Designing a nanobody against spermidine synthase

The target was spermidine synthase from Enterobacteriaceae, possibly a single domain of it: MSNGWDVVMSNTPMEIRTCQDFIERATGRVLINGLGLGMVLHAILQKDDVTHVTVIEKEQDVINLVAASFATDLRVEIINADAMEYCPPAGVTYNACWHDIWTDFATANLAQMDKLESKYRDICDWQGSWGREECEQKLIEFQNLEAD

The starting binder was a nanobody of 125 residues: DVQLVESGGGLVQPGGSLRLSCAASGRTISDIAVGWFRQAPGKEREFVVAIGIGGSTYDAVSLEGRFTISRDNAKNTVYLQINSLRPEDTAVYYCASGLLVLGLGGPGTEYWYYWGQGTLVTVSS

The predicted pose of the binder on its target:
Amino acid sequence: MSNGWDVVMSNTPMEIRTCQDFIERATGRVLINGLGLGMVLHAILQKDDVTHVTVIEKEQDVINLVAASFATDLRVEIINADAMEYCPPAGVTYNACWHDIWTDFATANLAQMDKLESKYRDICDWQGSWGREECEQKLIEFQNLEAD
Amino acid sequence: DVQLVESGGGLVQPGGSLRLSCAASGRTISDIAVGWFRQAPGKEREFVVAIGIGGSTYDAVSLEGRFTISRDNAKNTVYLQINSLRPEDTAVYYCASGLLVLGLGGPGTEYWYYWGQGTLVTVSS
Repeated sequence: MSNGWDVVMSNTPMEIRTCQDFIERATGRVLINGLGLGMVLHAILQKDDVTHVTVIEKEQDVINLVAASFATDLRVEIINADAMEYCPPAGVTYNACWHDIWTDFATANLAQMDKLESKYRDICDWQGSWGREECEQKLIEFQNLEAD
Repeated sequence: DVQLVESGGGLVQPGGSLRLSCAASGRTISDIAVGWFRQAPGKEREFVVAIGIGGSTYDAVSLEGRFTISRDNAKNTVYLQINSLRPEDTAVYYCASGLLVLGLGGPGTEYWYYWGQGTLVTVSS
């Protein structure tokens, strides 16, 4: 966690803005794919205009470590599921969706980001994926190396 | 910051049906997770059914679908419909709210901080 998080949060202004963009945009009903250490969840829960937060987290161990910190906030529910497989309830829409199931900037992550964003495109007002710009930059760099 | 009051318990015969009510105040019932739990004599409190903040319902597989949760937003009330009652359904039934965590081996009570007083259901043999 600290290695990936420190790189995202400490070393590039674009990585910092990506998380801050979601935190700024979060209002009303929110869906988060990925619980991590709960820092993003904690940040948006400081906002009174966030009314409902559903978190999808695949790893039971992460839930066991983190969920108790949120147990008295009635706005939150946590679903132990694979974000790639989870289907939101019929008729539910979100003001914001945040996709953060990755711990690195592998270019293969882009396909997963596209799949998640396609799933939520018509049921959320705004969405973003952690690390998309970094993964895109790595893809460009890879393509340049292959062209030489 | 939510109060929950159960009602509707009583004596019923095996095979019968019963509807329990959980009236909420302090919060709008559609904005929170609500669960039903029960505690039979000499046993630990166990999960029965819940409705999440997204409106999806979740029930304990061992109860074979005999327990249905619903809500009436106009009355700020959640219901538990119990069908095909059996003597082993005798228990105090509790309404609760808290953090719903799905996909664990059944939600334990540690994430449910707001509880009603309970209502007794007795199924006579």

Numbering runs sequentially along each chain, not by an antibody scheme. Binding was never measured; all structures and effects described here were computed.

The site combined an exposed strand of the target, V76 to N80, with a neighboring helix and loop. From the binder's CDR3, L100 and L102 made backbone hydrogen bonds to that strand, while L99 lay between strand and helix. The binder's Y111, Y113 and Y114 rested on the target's A67 and A68, T72, and L74, respectively. From CDR2, I53 lay against the target's H52, V53, V76 and E77, and from CDR1, D31 hydrogen-bonded to the target's H52.

Engineered into the starting binder, the G54N mutation in CDR2 was predicted to tighten binding greatly. Glycine, lacking a side chain, had only grazed the target. Asparagine hydrogen-bonded to the target's R29, T54 and E77 and lay against R29 and V92. An amide both donates and accepts hydrogen bonds, which probably suited a patch bearing both charges. This mutant became the running best.

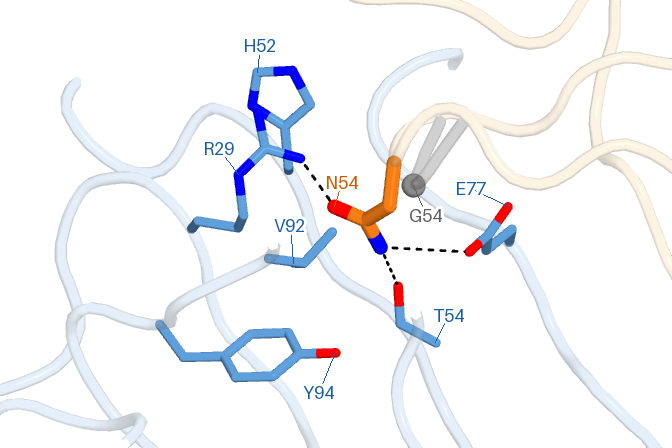
G54N, with the old residue in gray, the new in orange and target residues, including R29, T54 and E77, in blue. Here and below, any dashes link polar atoms that lie close in one sampled model; the text follows the consensus of the predictions, so the two can differ.

Given V101L and L104D in CDR3, the mutant was expected to roughly equal the running best in binding. Valine 101 had touched the target's I78, and the longer leucine also reached I63 and A67, although the binder's Y111 lost contact with A67. Position 104 only skimmed the target's Q60 and N80 with either side chain. Neither mutation was kept.

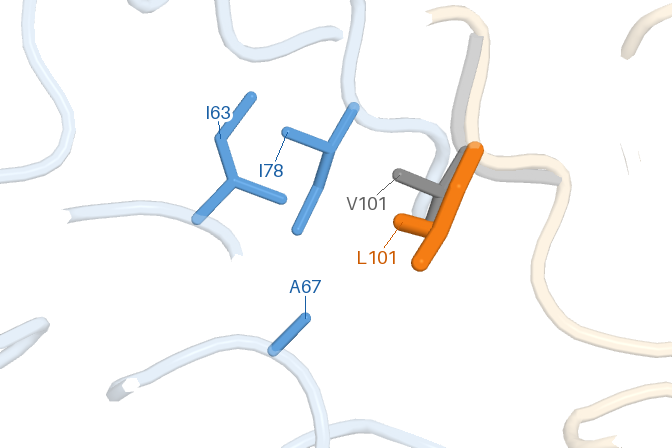
V101L beside the target's I63, A67 and I78.

The predicted effect of N54D on binding was detrimental. Aspartate has nearly the shape of asparagine, but it lost the hydrogen bonds to the target's R29, T54 and E77 and touched P89 instead. Its side chain cannot donate a hydrogen bond, and its negative charge sat near that of E77, a likely source of repulsion. Asparagine stayed.

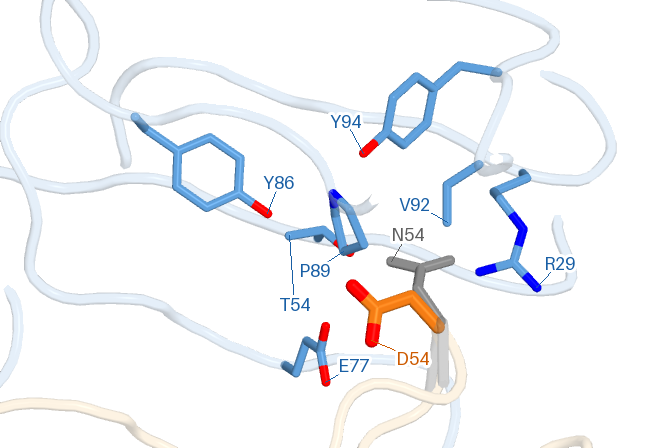
N54D among the target's R29, T54, E77 and P89.

Predicted affinity for the G98T mutant went down sharply. This CDR3 glycine had just brushed the target's L74, and with threonine there the binder could not be placed reliably. The loop may have needed glycine's small size or backbone freedom, though the contacts did not settle this.

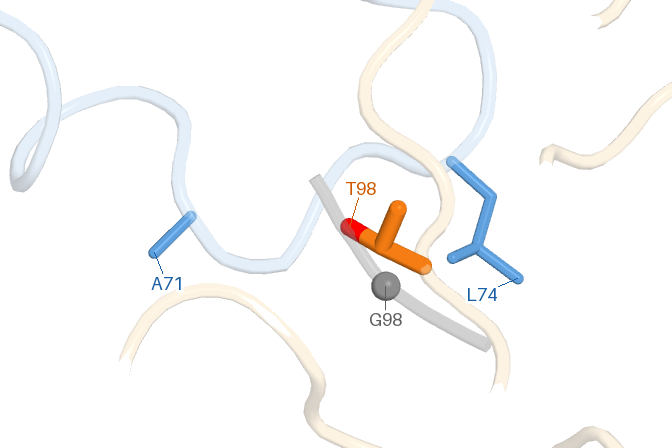
G98T laid onto the earlier design's pose, near the target's A71 and L74.

With I53L swapped in, the nanobody ended up a weaker predicted binder. Leucine kept the backbone hydrogen bonds to the target's R29 and E77 but no longer reached the target's V53. Next door, the binder's N54 lost its hydrogen bonds to the target's R29 and T54. Merely moving the side chain's branch point seemed enough to unsettle that neighbor.

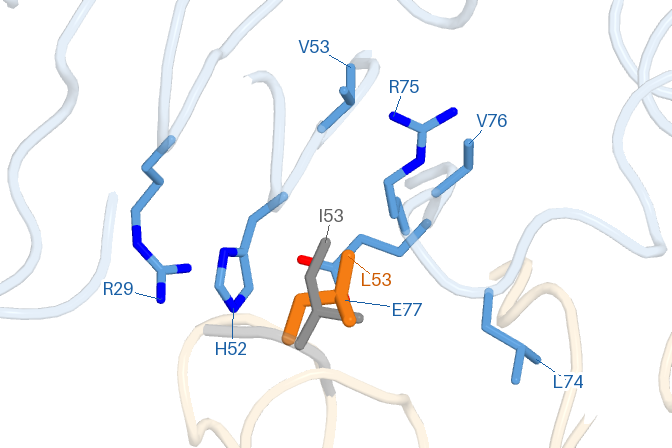
I53L with the target's R29, H52, V53, V76 and E77.

Engineered together into the running best, L99W and Y111K were predicted to loosen binding severely. The binder's L99 had nestled among the target's A67, A71, V76, E77 and I78, and Y111 had covered A67, A68 and A71. The mutant yielded no dependable complex. Tryptophan may have been too bulky, or lysine ill suited to a patch of alanines, but the two effects could not be separated.

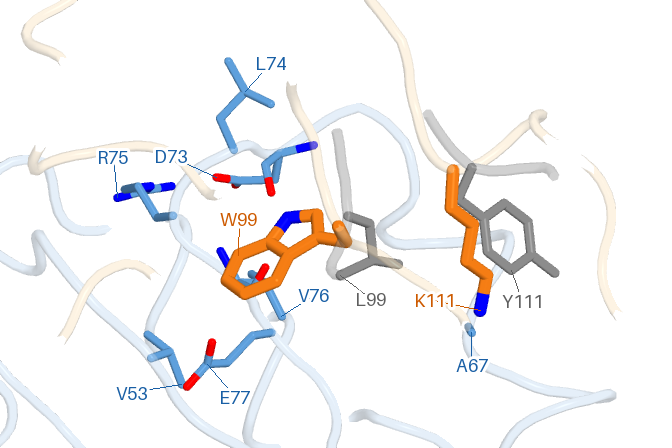
L99W and Y111K laid onto the earlier design's pose, with the target's A67, L74, V76 and E77.

Given Y111A and Y114D, the mutant was expected to fall far short of the running best in binding. These CDR3 tyrosines had covered the target's helical alanines and L74, respectively, and without them no convincing binding arrangement emerged. Alanine offers much less nonpolar surface, and aspartate is a poor partner for leucine, so either could have contributed.

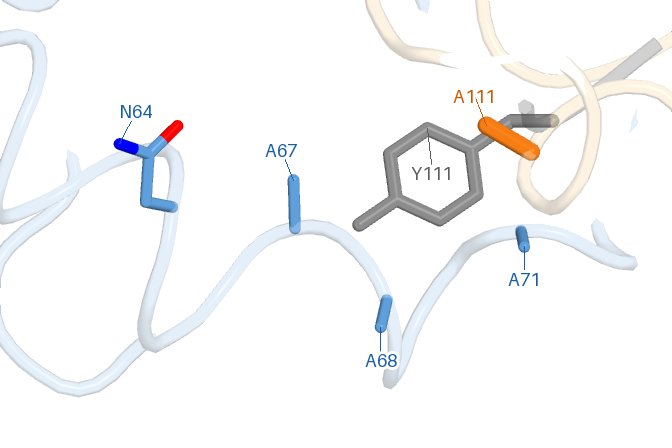
Y111A facing the target's N64, A67, A68 and A71.

The predicted effect of N54W with L100K was strongly detrimental, and the binder's position became uncertain. Tryptophan replaced the small amide that had bridged the target's R29, T54 and E77, and probably could not reproduce those bonds. Lysine replaced a leucine lying on the target's E77, but any attraction between their charges did not rescue the pair.

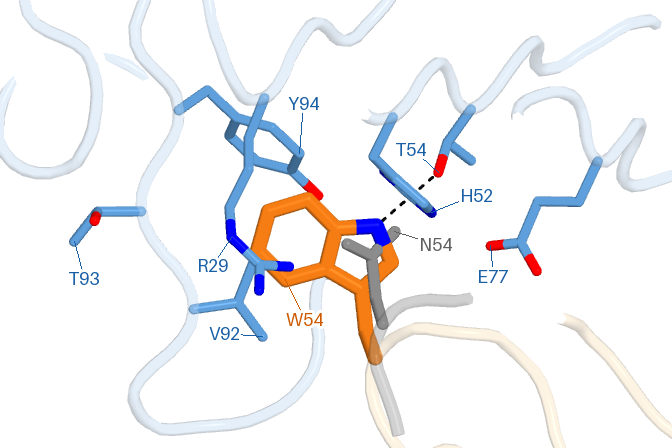
N54W amid the target's R29, T54, E77 and V92.

Predicted affinity for the mutant carrying L102F and Y111N went down. Phenylalanine 102 preserved the backbone hydrogen bonds to the target's I78 and N80 but lost leucine's contact with I79. Asparagine 111 only grazed the alanines that tyrosine had covered, and the binder's N54 stopped resting on the target's R29. Lost nonpolar contact at either mutated position may explain the decline.

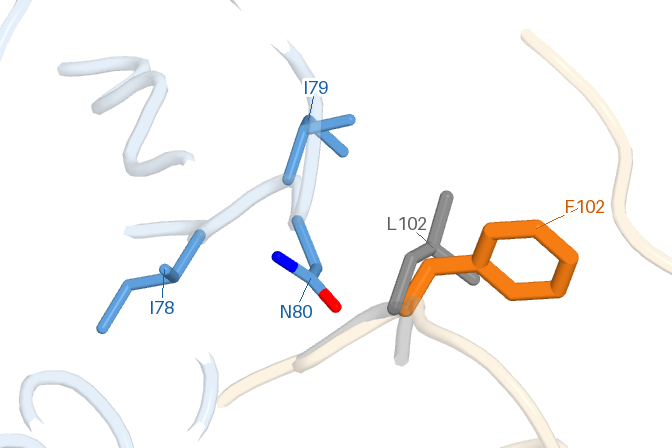
L102F along the target's I78, I79 and N80.

With I53Y swapped in, the nanobody ended up a much weaker predicted binder. Tyrosine gained a hydrogen bond to the target's T54 but gave up both backbone hydrogen bonds and the contacts with the target's V53 and V76. The binder's N54 again lost its bonds to the target's R29 and T54. The ring apparently displaced the loop, costing more than one new bond could repay.

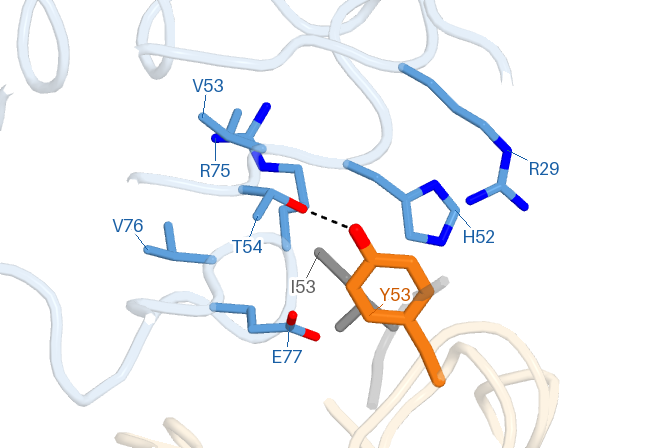
I53Y with the target's H52, V53, T54, V76 and E77.

Engineered into the running best, the L100W mutation was predicted to loosen binding markedly. The backbone hydrogen bond to the target's I78 survived, but leucine's contact with E77 did not. In CDR2, I53 lost its bond to the target's R29 and its contact with the target's V53. Despite small gains elsewhere, the large ring seemed to disturb the neighboring loop's fit.

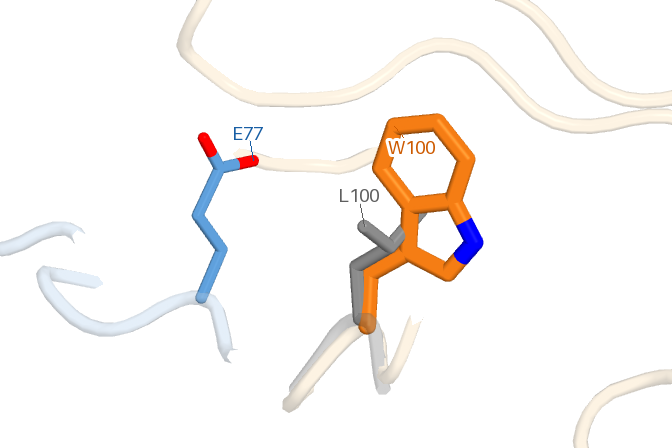
L100W next to the target's E77.

Given L99W and L100R, the mutant was expected to fall well short of the running best in binding. Both leucines had lain against the target's strand, and their replacement left no credible complex. Extra bulk at either position may have prevented close approach. Like lysine before it, arginine near the target's E77 brought no evident rescue.

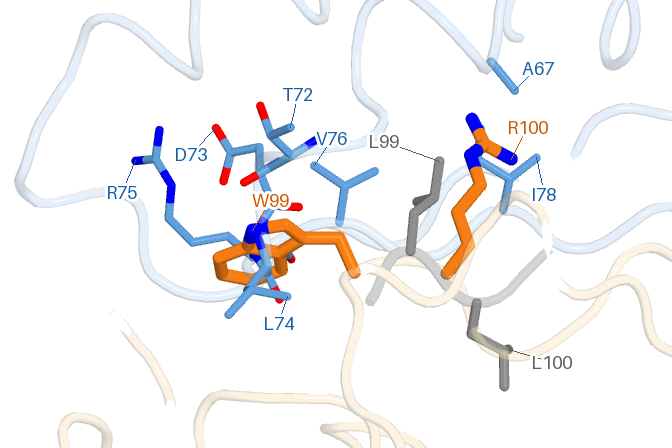
L99W and L100R laid onto the earlier design's pose, with the target's A67, L74, V76 and I78.

The predicted effect of S30R in CDR1 was about neutral. Serine's backbone had hydrogen-bonded to the target's H52, whereas arginine made only glancing contact with it. That peripheral bond appeared to matter little, and the running best was unchanged.

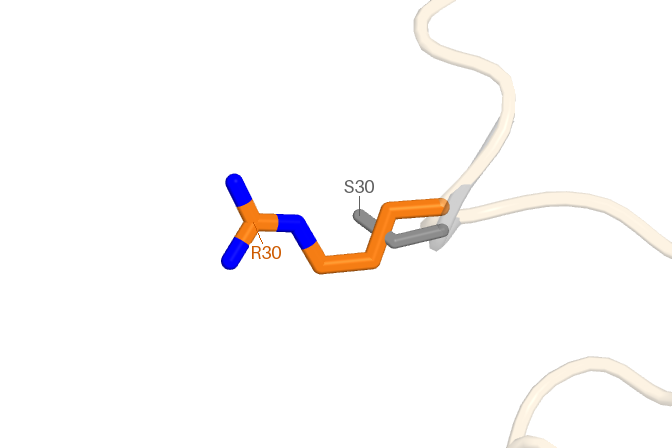
S30R, with no target residue close enough to be drawn.

Predicted affinity for the I53F mutant went down steeply. Phenylalanine touched the target's H52, R75, V76 and E77, but lost the target's V53 and both backbone hydrogen bonds. Once more the binder's N54 let go of the target's R29 and T54. Since phenylalanine lacks tyrosine's hydroxyl, the ring itself was the likely problem in both mutants.

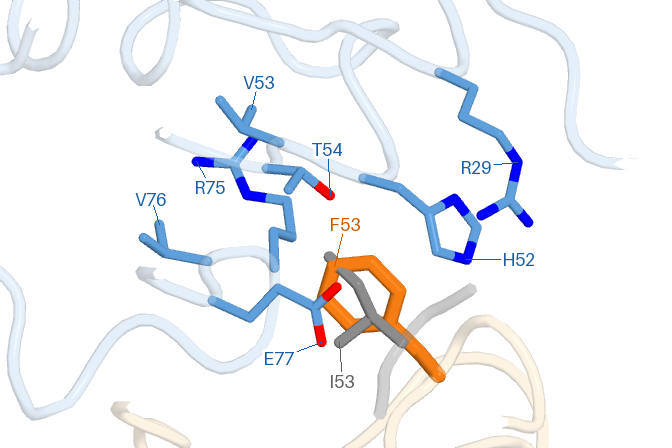
I53F with the target's H52, V53, R75, V76 and E77.

With Y58W swapped in, the nanobody was predicted to bind much like the running best. This CDR2 tyrosine had skirted the target's I79, and tryptophan came only marginally into contact with E77 and I79. The position was probably too far out for a larger ring to matter, and tyrosine stayed.

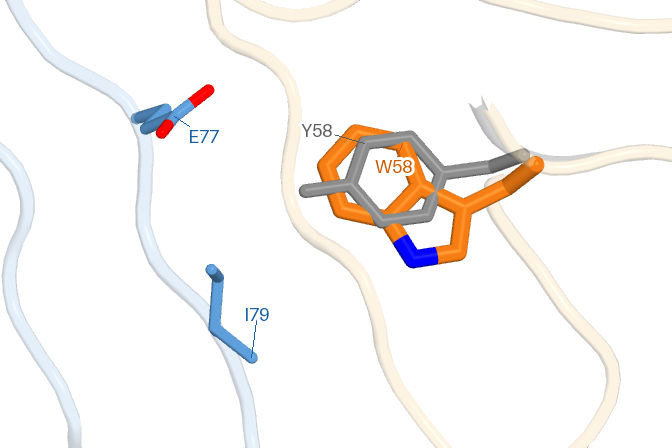
Y58W near the target's E77 and I79.

Engineered together into the running best, S56A and Y113I were predicted to tighten binding. In CDR2, serine had scarcely reached the target's P89, whereas alanine settled against it, a reasonable match of methyl group and nonpolar ring. In CDR3, isoleucine kept tyrosine's contact with the target's T72 but not A71, and the binder's V101 and Y111 lost the target's I78 and A71, respectively. The contacts only partly explained the gain, and neither mutation was tested alone. Both were kept.

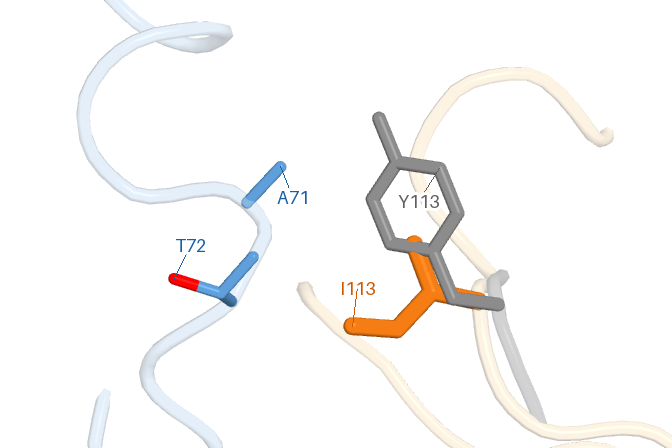
Y113I beside the target's A71 and T72.

The best design overall carried G54N, S56A and Y113I, and was predicted to bind far better than the starting nanobody, with a confidently modelled interface: DVQLVESGGGLVQPGGSLRLSCAASGRTISDIAVGWFRQAPGKEREFVVAIGINGATYDAVSLEGRFTISRDNAKNTVYLQINSLRPEDTAVYYCASGLLVLGLGGPGTEYWIYWGQGTLVTVSS

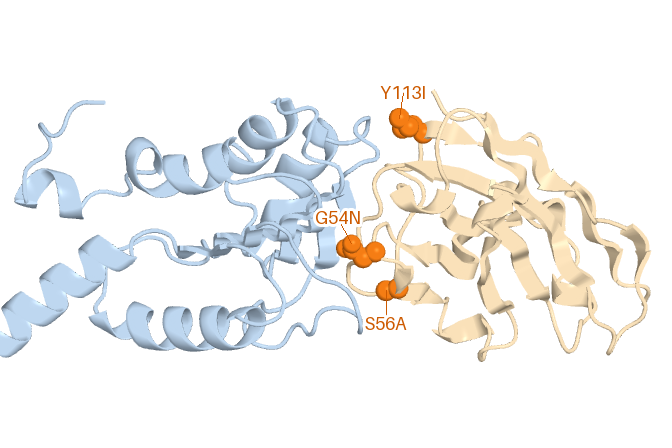
The whole final complex, with the target in pale blue, the binder in pale orange and side chains that differ from the start as orange spheres.

For this target, the predictions favored a binder that followed the exposed strand with backbone hydrogen bonds from positions 53, 100 and 102. They favored isoleucine at binder position 53, over even leucine, and a small neutral amide at 54 to bridge the target's R29, T54 and E77. Leucine at 100 and glycine at 98 were best left alone. Evidence from paired mutations, and so less certain, supported leucines at 99 and 102, tyrosines at 111 and 114 over the target's nonpolar patches, and alanine at 56 together with isoleucine at 113. Binder positions 30 and 58, and 101 and 104 as a pair, tolerated the changes tried without benefit. The main things to avoid were aromatic rings at 53 and 100, probably also at 54 and 99, and a negative charge at 54 beside the target's E77.